Target, an HU family DNA-binding protein from a Chloroflexota bacterium (the sequence may be one domain of it): MAQITKDDIASKLRDRAEISLAEARGEVTWLFDTISDALRSGNEIRVHGFGTFKTAQRAARVGRNPQTGEAVQVPARRVVRFTPSTILRQALASKSSRTSGAKKTAAKKSAKKTARR
Starting binder, a 65-residue minibinder: SYEEEVERLFRRYYEALERGEETIEAPEYDLNPEAFVLGAVRMAAEITGDLEGVIELLRRAARQQ

The site on the target is greasy at its center and charged around its rim. F50, F53, V80 and F82 on its strands, with L88, A91 and L92 on a helix, make one hydrophobic surface; I4, I9, L31, I35 and V47 make another. Around them sit the basic residues K6, K12, R16, R58, R78, R81, R89 and K95, and a few acids, including E27 and D33.

The binder meets this surface with three helices and a short strand. Helix 2 lies over the phenylalanines, helix 3 covers the second hydrophobic patch, and the strand (I24 to A26) pairs with the target's strand at V80 and F82. Nobody has measured binding here: every structure and every outcome below comes from a prediction model.

Each candidate carries one or more edits to the template, the best design so far. At first, the template is the starting binder.

### Candidate 1: E18A + E52K + I55R

E18, on helix 1, only grazes the target's L92. On helix 3, E52 lies along K12 and forms a salt bridge with R16, while I55 rests on I9. Against the target, the E18A + E52K + I55R form is predicted to perform far worse than the template, which stays as it is. The model finds no placement it trusts, so there are no new contacts to read. A likely reason is charge: two of the edits add positive groups close to K12 and R16.

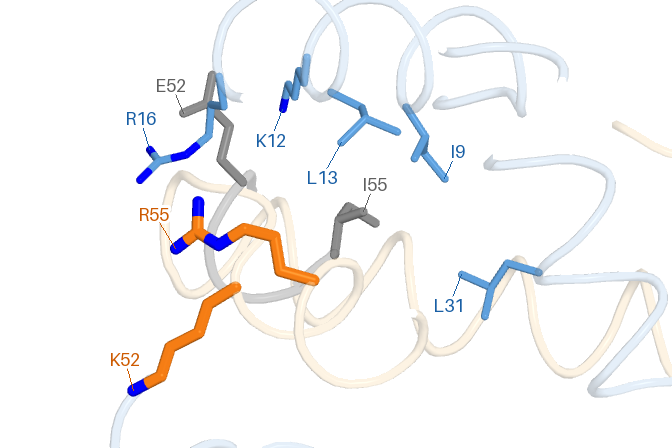
E52K and I55R on the binder's helix 3, near target residues I9, K12, L13, R16 and L31; old side chains are gray, new ones orange and the target's blue. Only one of the repeated predictions is pictured each time, with dashes for its possible hydrogen bonds; the discussion ignores those that don't recur across predictions.

### Candidate 2: E7D + A26S + L31E

E7 on helix 1 touches the target's Q3, A26 pairs backbone to backbone with V80, and L31, in the loop before helix 2, lightly brushes R40. It is E7D + A26S + L31E that is being evaluated, and the resulting binder is predicted to be about as tight a binder of the target as the template, which is kept. S26 keeps the strand pairing and adds a side-chain hydrogen bond to V80's backbone, E31 gains a backbone hydrogen bond to R40, and D7 keeps only a faint touch on Q3. These are small changes at the edge of the interface, which may be why they roughly cancel.

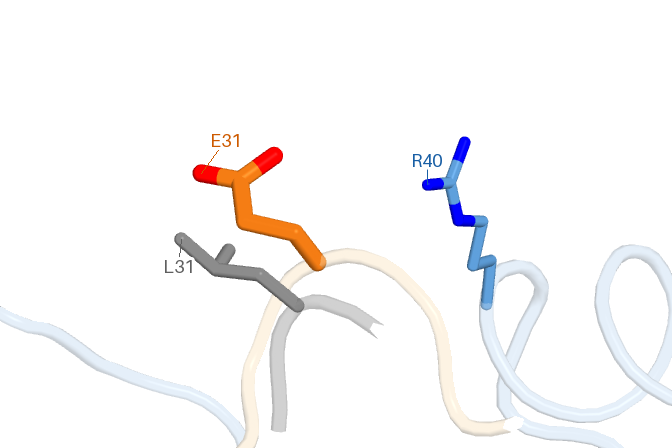
L31E in the binder's loop, beside target residue R40.

### Candidate 3: A62P

A62, near the end of helix 3, sits against the target's W30 and T34. The A62P variant, set against the template, is predicted to be a weaker binder of the target, and the template stands. P62 still touches W30 and T34 and adds L31, but nearby L58 loses I35 and R59 loses L31. Proline fits poorly inside a helix, so the edit probably disturbs its neighbors more than it helps its own position.

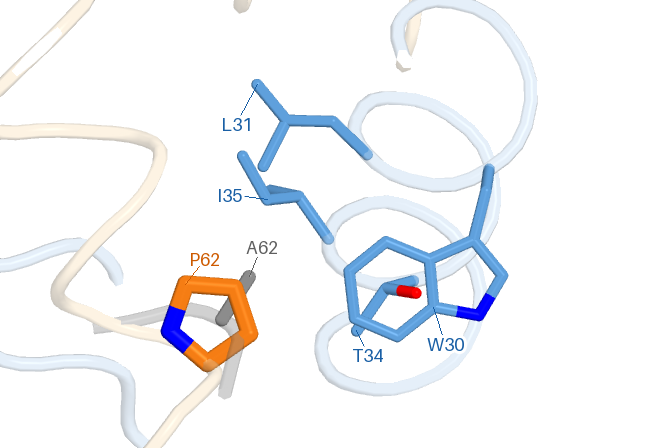
A62P on the binder's helix 3, against target residues W30, L31, T34 and I35.

### Candidate 4: R59A

R59, on helix 3, lies across the target's L13 and L31 and forms a salt bridge with E27. The affinity conferred by R59A is predicted to be about equal to that of the template, which does not change. A59 keeps only a slight touch on L31, and the salt bridge is gone. Elsewhere, the binder's E28 picks up a salt bridge with the target's R77, which may offset part of the loss.

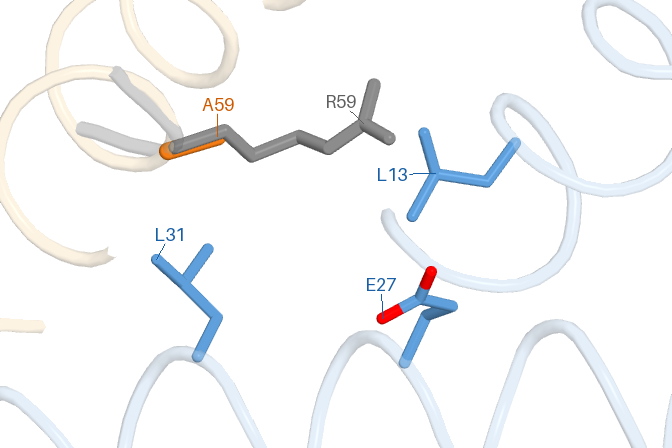
R59A on the binder's helix 3, with target residues L13, E27 and L31.

### Candidate 5: Y13G

Y13, on helix 1, packs its ring against the target's F82. The Y13G variant is predicted to leave this binder better able to bind the target, so it becomes the template. G13 itself makes no lasting contact. Around it, the binder's A40 now reaches F82, V41 reaches F50 and E28 pairs with R61, while I24 loses P84. Perhaps removing the bulky ring lets helix 2 settle closer to the phenylalanines, though glycine is usually a poor helix residue and the contacts do not prove the point.

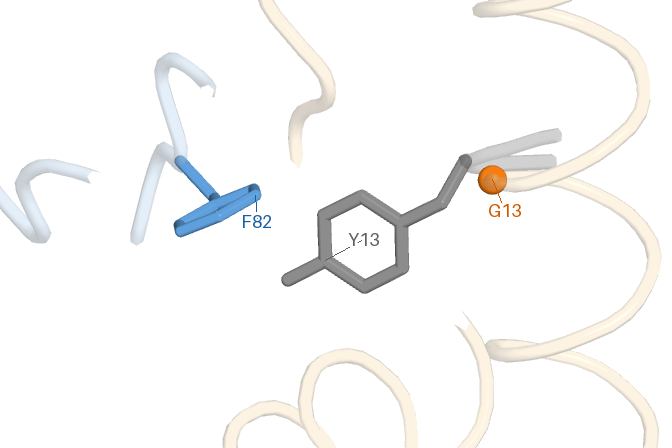
Y13G on the binder's helix 1, facing target residue F82.

### Candidate 6: E22D + A26I + E28F

The template now carries G13. In its loops, E22 skims F82, T83, P84 and R89, and E28 forms a salt bridge with R61, a backbone hydrogen bond to R77 and side-chain contact with R77. A26 pairs with V80 through its backbone. Against the target, the E22D + A26I + E28F form is predicted to perform worse than the template, which is retained. F28 now covers L39, R40, R78 and V80 and pairs with R78 through its backbone, and D22 gains a backbone hydrogen bond to R89. I26 keeps its strand pairing, but the binder's F36 loses R81 and F82. The larger side chain at 26 may crowd this region, though the trio cannot show which edit is to blame.

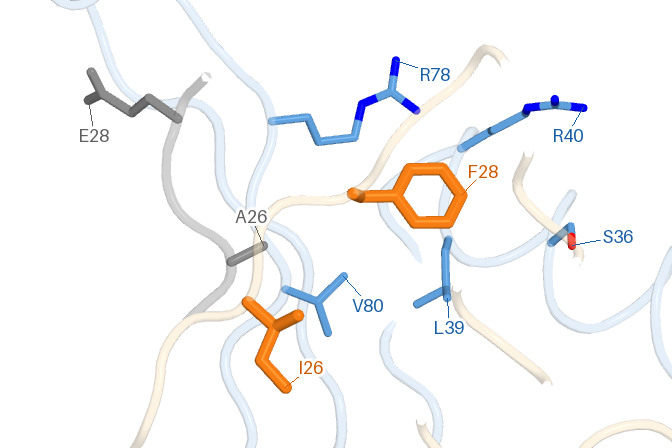
E28F and A26I, with the old binder laid onto the new pose, near target residues S36, L39, R40, R78 and V80.

### Candidate 7: E22Y + E34K + L58I

E22 skims the same four residues as before. E34, at the start of helix 2, forms a salt bridge with K6, touches F32 and makes a backbone hydrogen bond to S36, with D33's like charge close by. L58, on helix 3, fills in against L31, I35, V47 and F50. It is E22Y + E34K + L58I that is being evaluated, and the resulting binder is predicted to be a looser binder of the target than the template, which remains. Y22 packs on R89, K34 switches its salt bridge from K6 to D33, and I58 keeps I35 and F50 but loses L31 and V47. The poorer hydrophobic fit at 58 is one plausible cause among three edits.

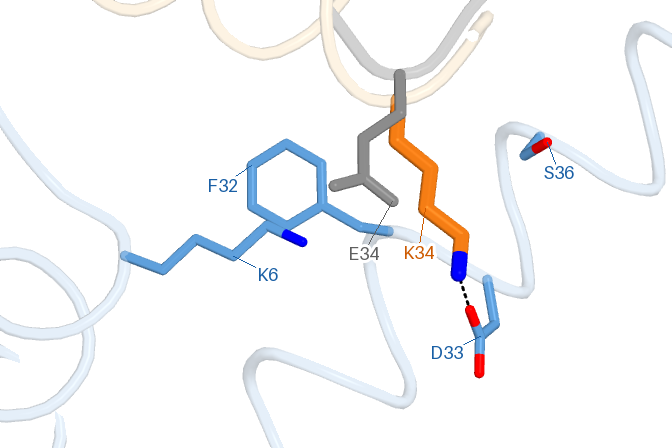
E34K on the binder's helix 2, among target residues K6, F32, D33 and S36.

### Candidate 8: E18D

E18 on helix 1 makes only passing contact with L92. The E18D variant, set against the template, is predicted to be a weaker binder of the target, so the template is unchanged. D18 actually gains hydrogen bonds to the target's S96 and S100. The contacts therefore do not explain the result.

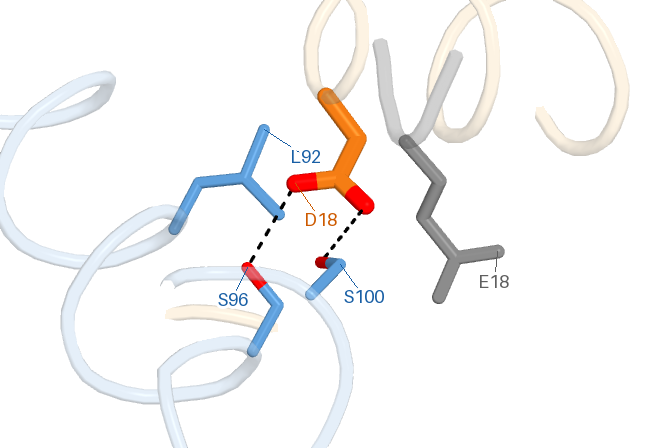
E18D on the binder's helix 1, near target residues L92, S96 and S100.

### Candidate 9: R42P + A61L + A62I

R42, in the middle of helix 2, packs on I4 and hydrogen-bonds to its backbone. On helix 3, A61 sits on V47, and A62 on W30, T34 and I35. The affinity conferred by R42P + A61L + A62I is predicted to trail far behind that of the template, which carries on. No trustworthy pose emerges. A proline within helix 2 and two larger side chains where small alanines fit could each contribute.

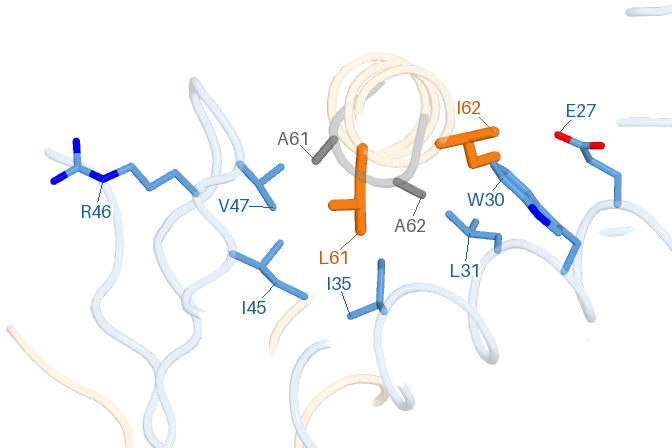
A61L and A62I, laid onto the earlier design's pose, near target residues E27, W30, L31, I35, I45, R46 and V47.

### Candidate 10: A26G + L51R + L58Y

A26 supplies strand pairing with V80, L51 on helix 3 packs on I4, I9 and K12, and L58 contacts L31, I35, V47 and F50. The A26G + L51R + L58Y variant is predicted to leave this binder far less able to bind the target, and the template holds. Again the model settles on no reliable pose. L51R would place a positive charge among hydrophobic residues and beside K12, a likely but unisolated problem.

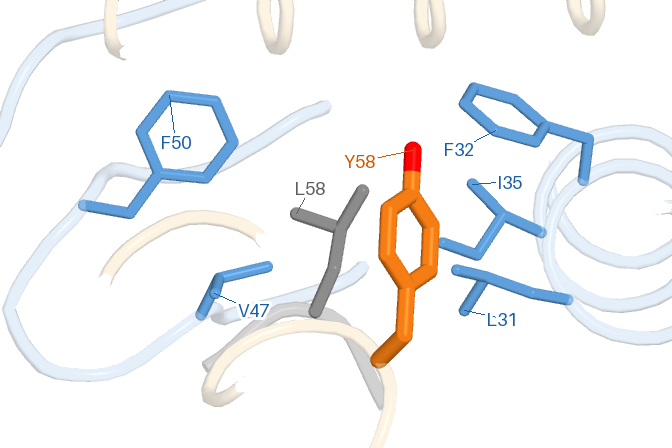
L58Y, laid onto the earlier design's pose, among target residues L31, F32, I35, V47 and F50.

### Candidate 11: I24Q

I24 is a strand residue, paired backbone to backbone with the target's F82. Against the target, the I24Q form is predicted to perform worse than the template, which is kept. Q24 holds no steady contact, and the pairing with F82 disappears; F10 on helix 1 touches F82 instead. Polar glutamine probably suits this greasy edge less well than isoleucine.

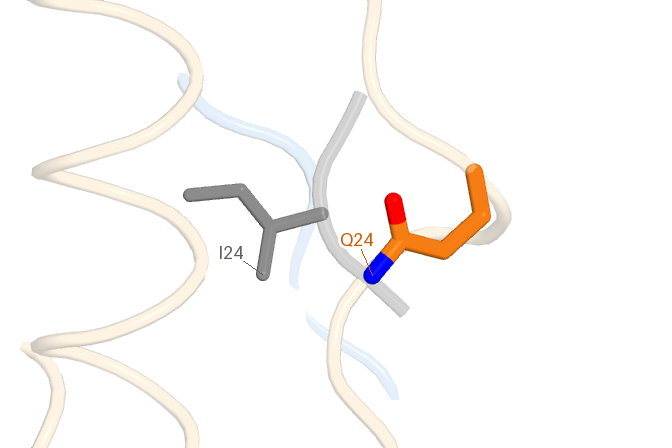
I24Q on the binder's strand, with the old binder laid onto the new pose and no target residue close enough to be drawn.

### Candidate 12: L17I + F36Y + R42I

L17 on helix 1 packs on P84. F36 on helix 2 sits among F53, V80, R81 and F82, and R42 packs on I4 and hydrogen-bonds to its backbone. It is L17I + F36Y + R42I that is being evaluated, and the resulting binder is predicted to be a far looser binder of the target than the template, which stays in place. I17 adds L92, while Y36 gains a hydrogen bond to F82's backbone but loses F53. I42 keeps I4 without the hydrogen bond, and A40 and V41 both lose F50. The polar hydroxyl at 36 and the missing hydrogen bond at 42 may both count, but the edits are not separated.

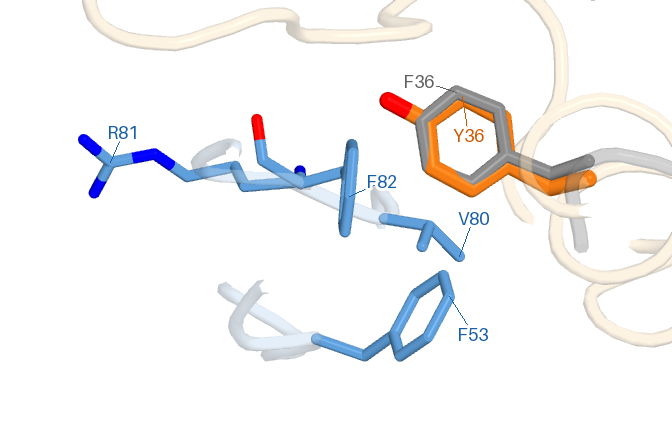
F36Y on the binder's helix 2, among target residues F53, V80, R81 and F82.

### Candidate 13: I47V

I47, on helix 2, packs on L88, A91 and L92. The I47V variant, set against the template, is predicted to be a weaker binder of the target, leaving the template as it was. V47 touches the same three residues, and E18 even gains a hydrogen bond to S96. Valine is smaller than isoleucine, so it probably fills the space less fully.

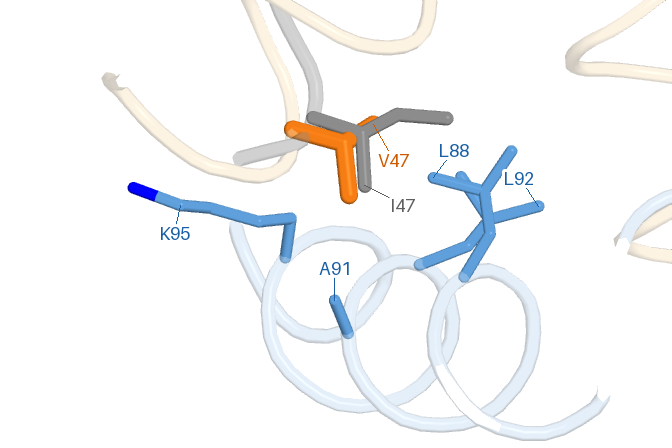
I47V on the binder's helix 2, facing target residues L88, A91, L92 and K95.

### Candidate 14: R42H

R42 packs on I4 and hydrogen-bonds to its backbone. The affinity conferred by R42H is predicted to trail that of the template, which is not replaced. H42 shifts its hydrogen bond to A2's backbone and packs on Q3 and I4, while L58 loses V47. The shorter histidine seems a poorer match for this spot than arginine, despite its extra neighbor.

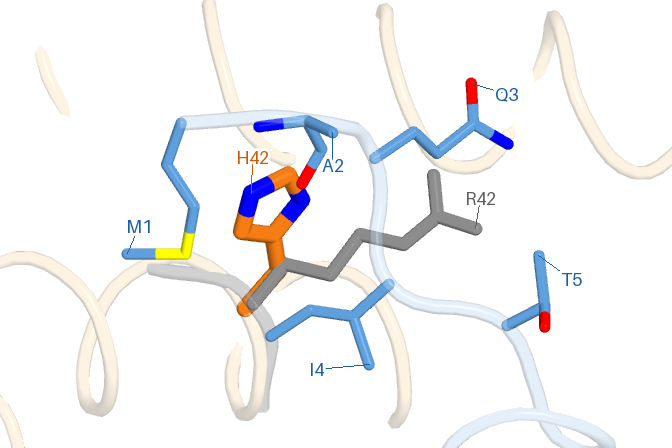
R42H on the binder's helix 2, near target residues M1, A2, Q3, I4 and T5.

### Candidate 15: E28D + P33I + L38M

E28 pairs with R61 and contacts R77, P33 at the start of helix 2 packs on S36, L39 and R40, and L38 packs on F32. The E28D + P33I + L38M variant is predicted to leave this binder about as able to bind the target, and the template does not move. D28 barely reaches R77 and V79, I33 adds V80, and M38 adds K6 and I9. The extra hydrophobic contact may make up for the lost charge pairing.

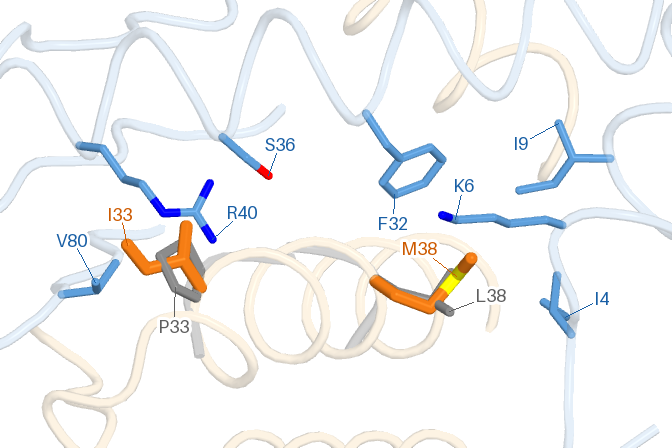
P33I and L38M on the binder's helix 2, near target residues I4, K6, I9, F32, S36, R40 and V80.

### Candidate 16: E22D + T23E + E28F

E22 skims F82, T83, P84 and R89, T23 packs on R81 and hydrogen-bonds to T83, and E28 holds its pairing with R61 and its contacts with R77. Against the target, the E22D + T23E + E28F form is predicted to perform better than the template, and it takes over that role. D22 gains a backbone hydrogen bond to R89. E23 forms a salt bridge with R81 and keeps its hydrogen bond to T83. F28 covers L39, R40, T55, R78 and V79. Candidate 6 shares two of these edits, so the opposite result probably reflects T23E in place of A26I; which of the two matters more is unresolved.

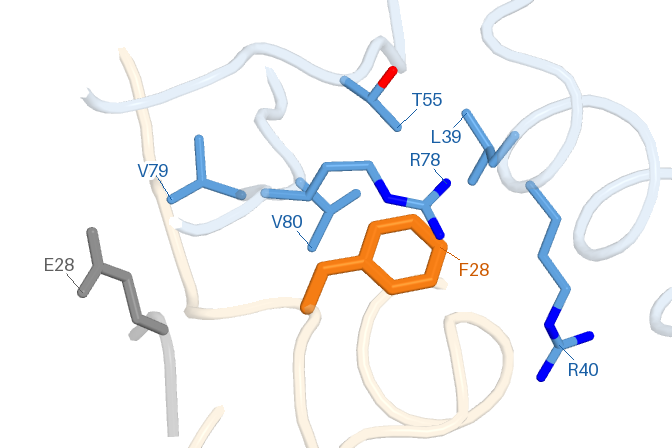
E28F, with the old binder laid onto the new pose, against target residues L39, R40, T55, R78, V79 and V80.

### The final design and what the target wants

This last template is the overall best, carrying Y13G + E22D + T23E + E28F, and is predicted to bind far better than the starting binder.
Final binder: SYEEEVERLFRRGYEALERGEDEIEAPFYDLNPEAFVLGAVRMAAEITGDLEGVIELLRRAARQQ

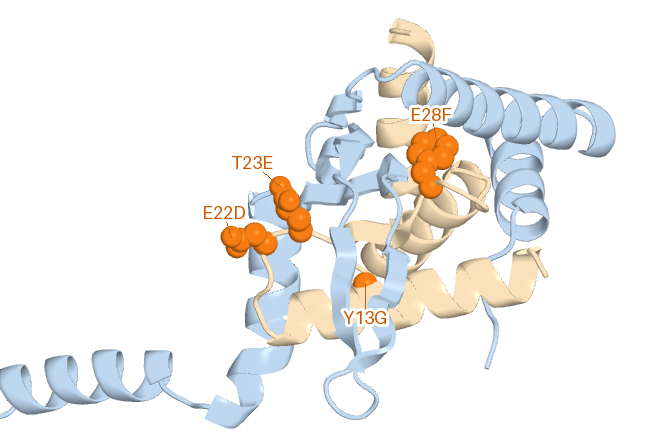
The whole final complex, target pale blue and binder pale orange, with the side chains that differ from the start as orange spheres.

The predictions favor a binder with a hydrophobic core. On helix 2, F36, V37, A40, A44 and I47 cover F50, F53, F82 and the L88 to L92 helix. Position 47 wants the full size of isoleucine, and F36 is best left alone, although its tyrosine edit was tested only in company. On helix 3, L51, I55 and L58 suit the patch around I4, I9, L31 and V47; adding positive charge there, near K12 and R16, looks risky. A62 should not become proline, and larger residues there are doubtful.

The strand needs I24, while a small residue at 26 appears sufficient. R42 is favored for its reach to I4's backbone. Around the rim, acids suit the basic residues: E23 with R81, E25 with R58, E34 with K6. Not every charge pair matters, since R59 can become alanine at little predicted cost. An aromatic at 28 can cover L39, R40 and R78, but its value seems to depend on its companions. Finally, bulk is not always useful: at position 13, glycine is predicted to beat tyrosine.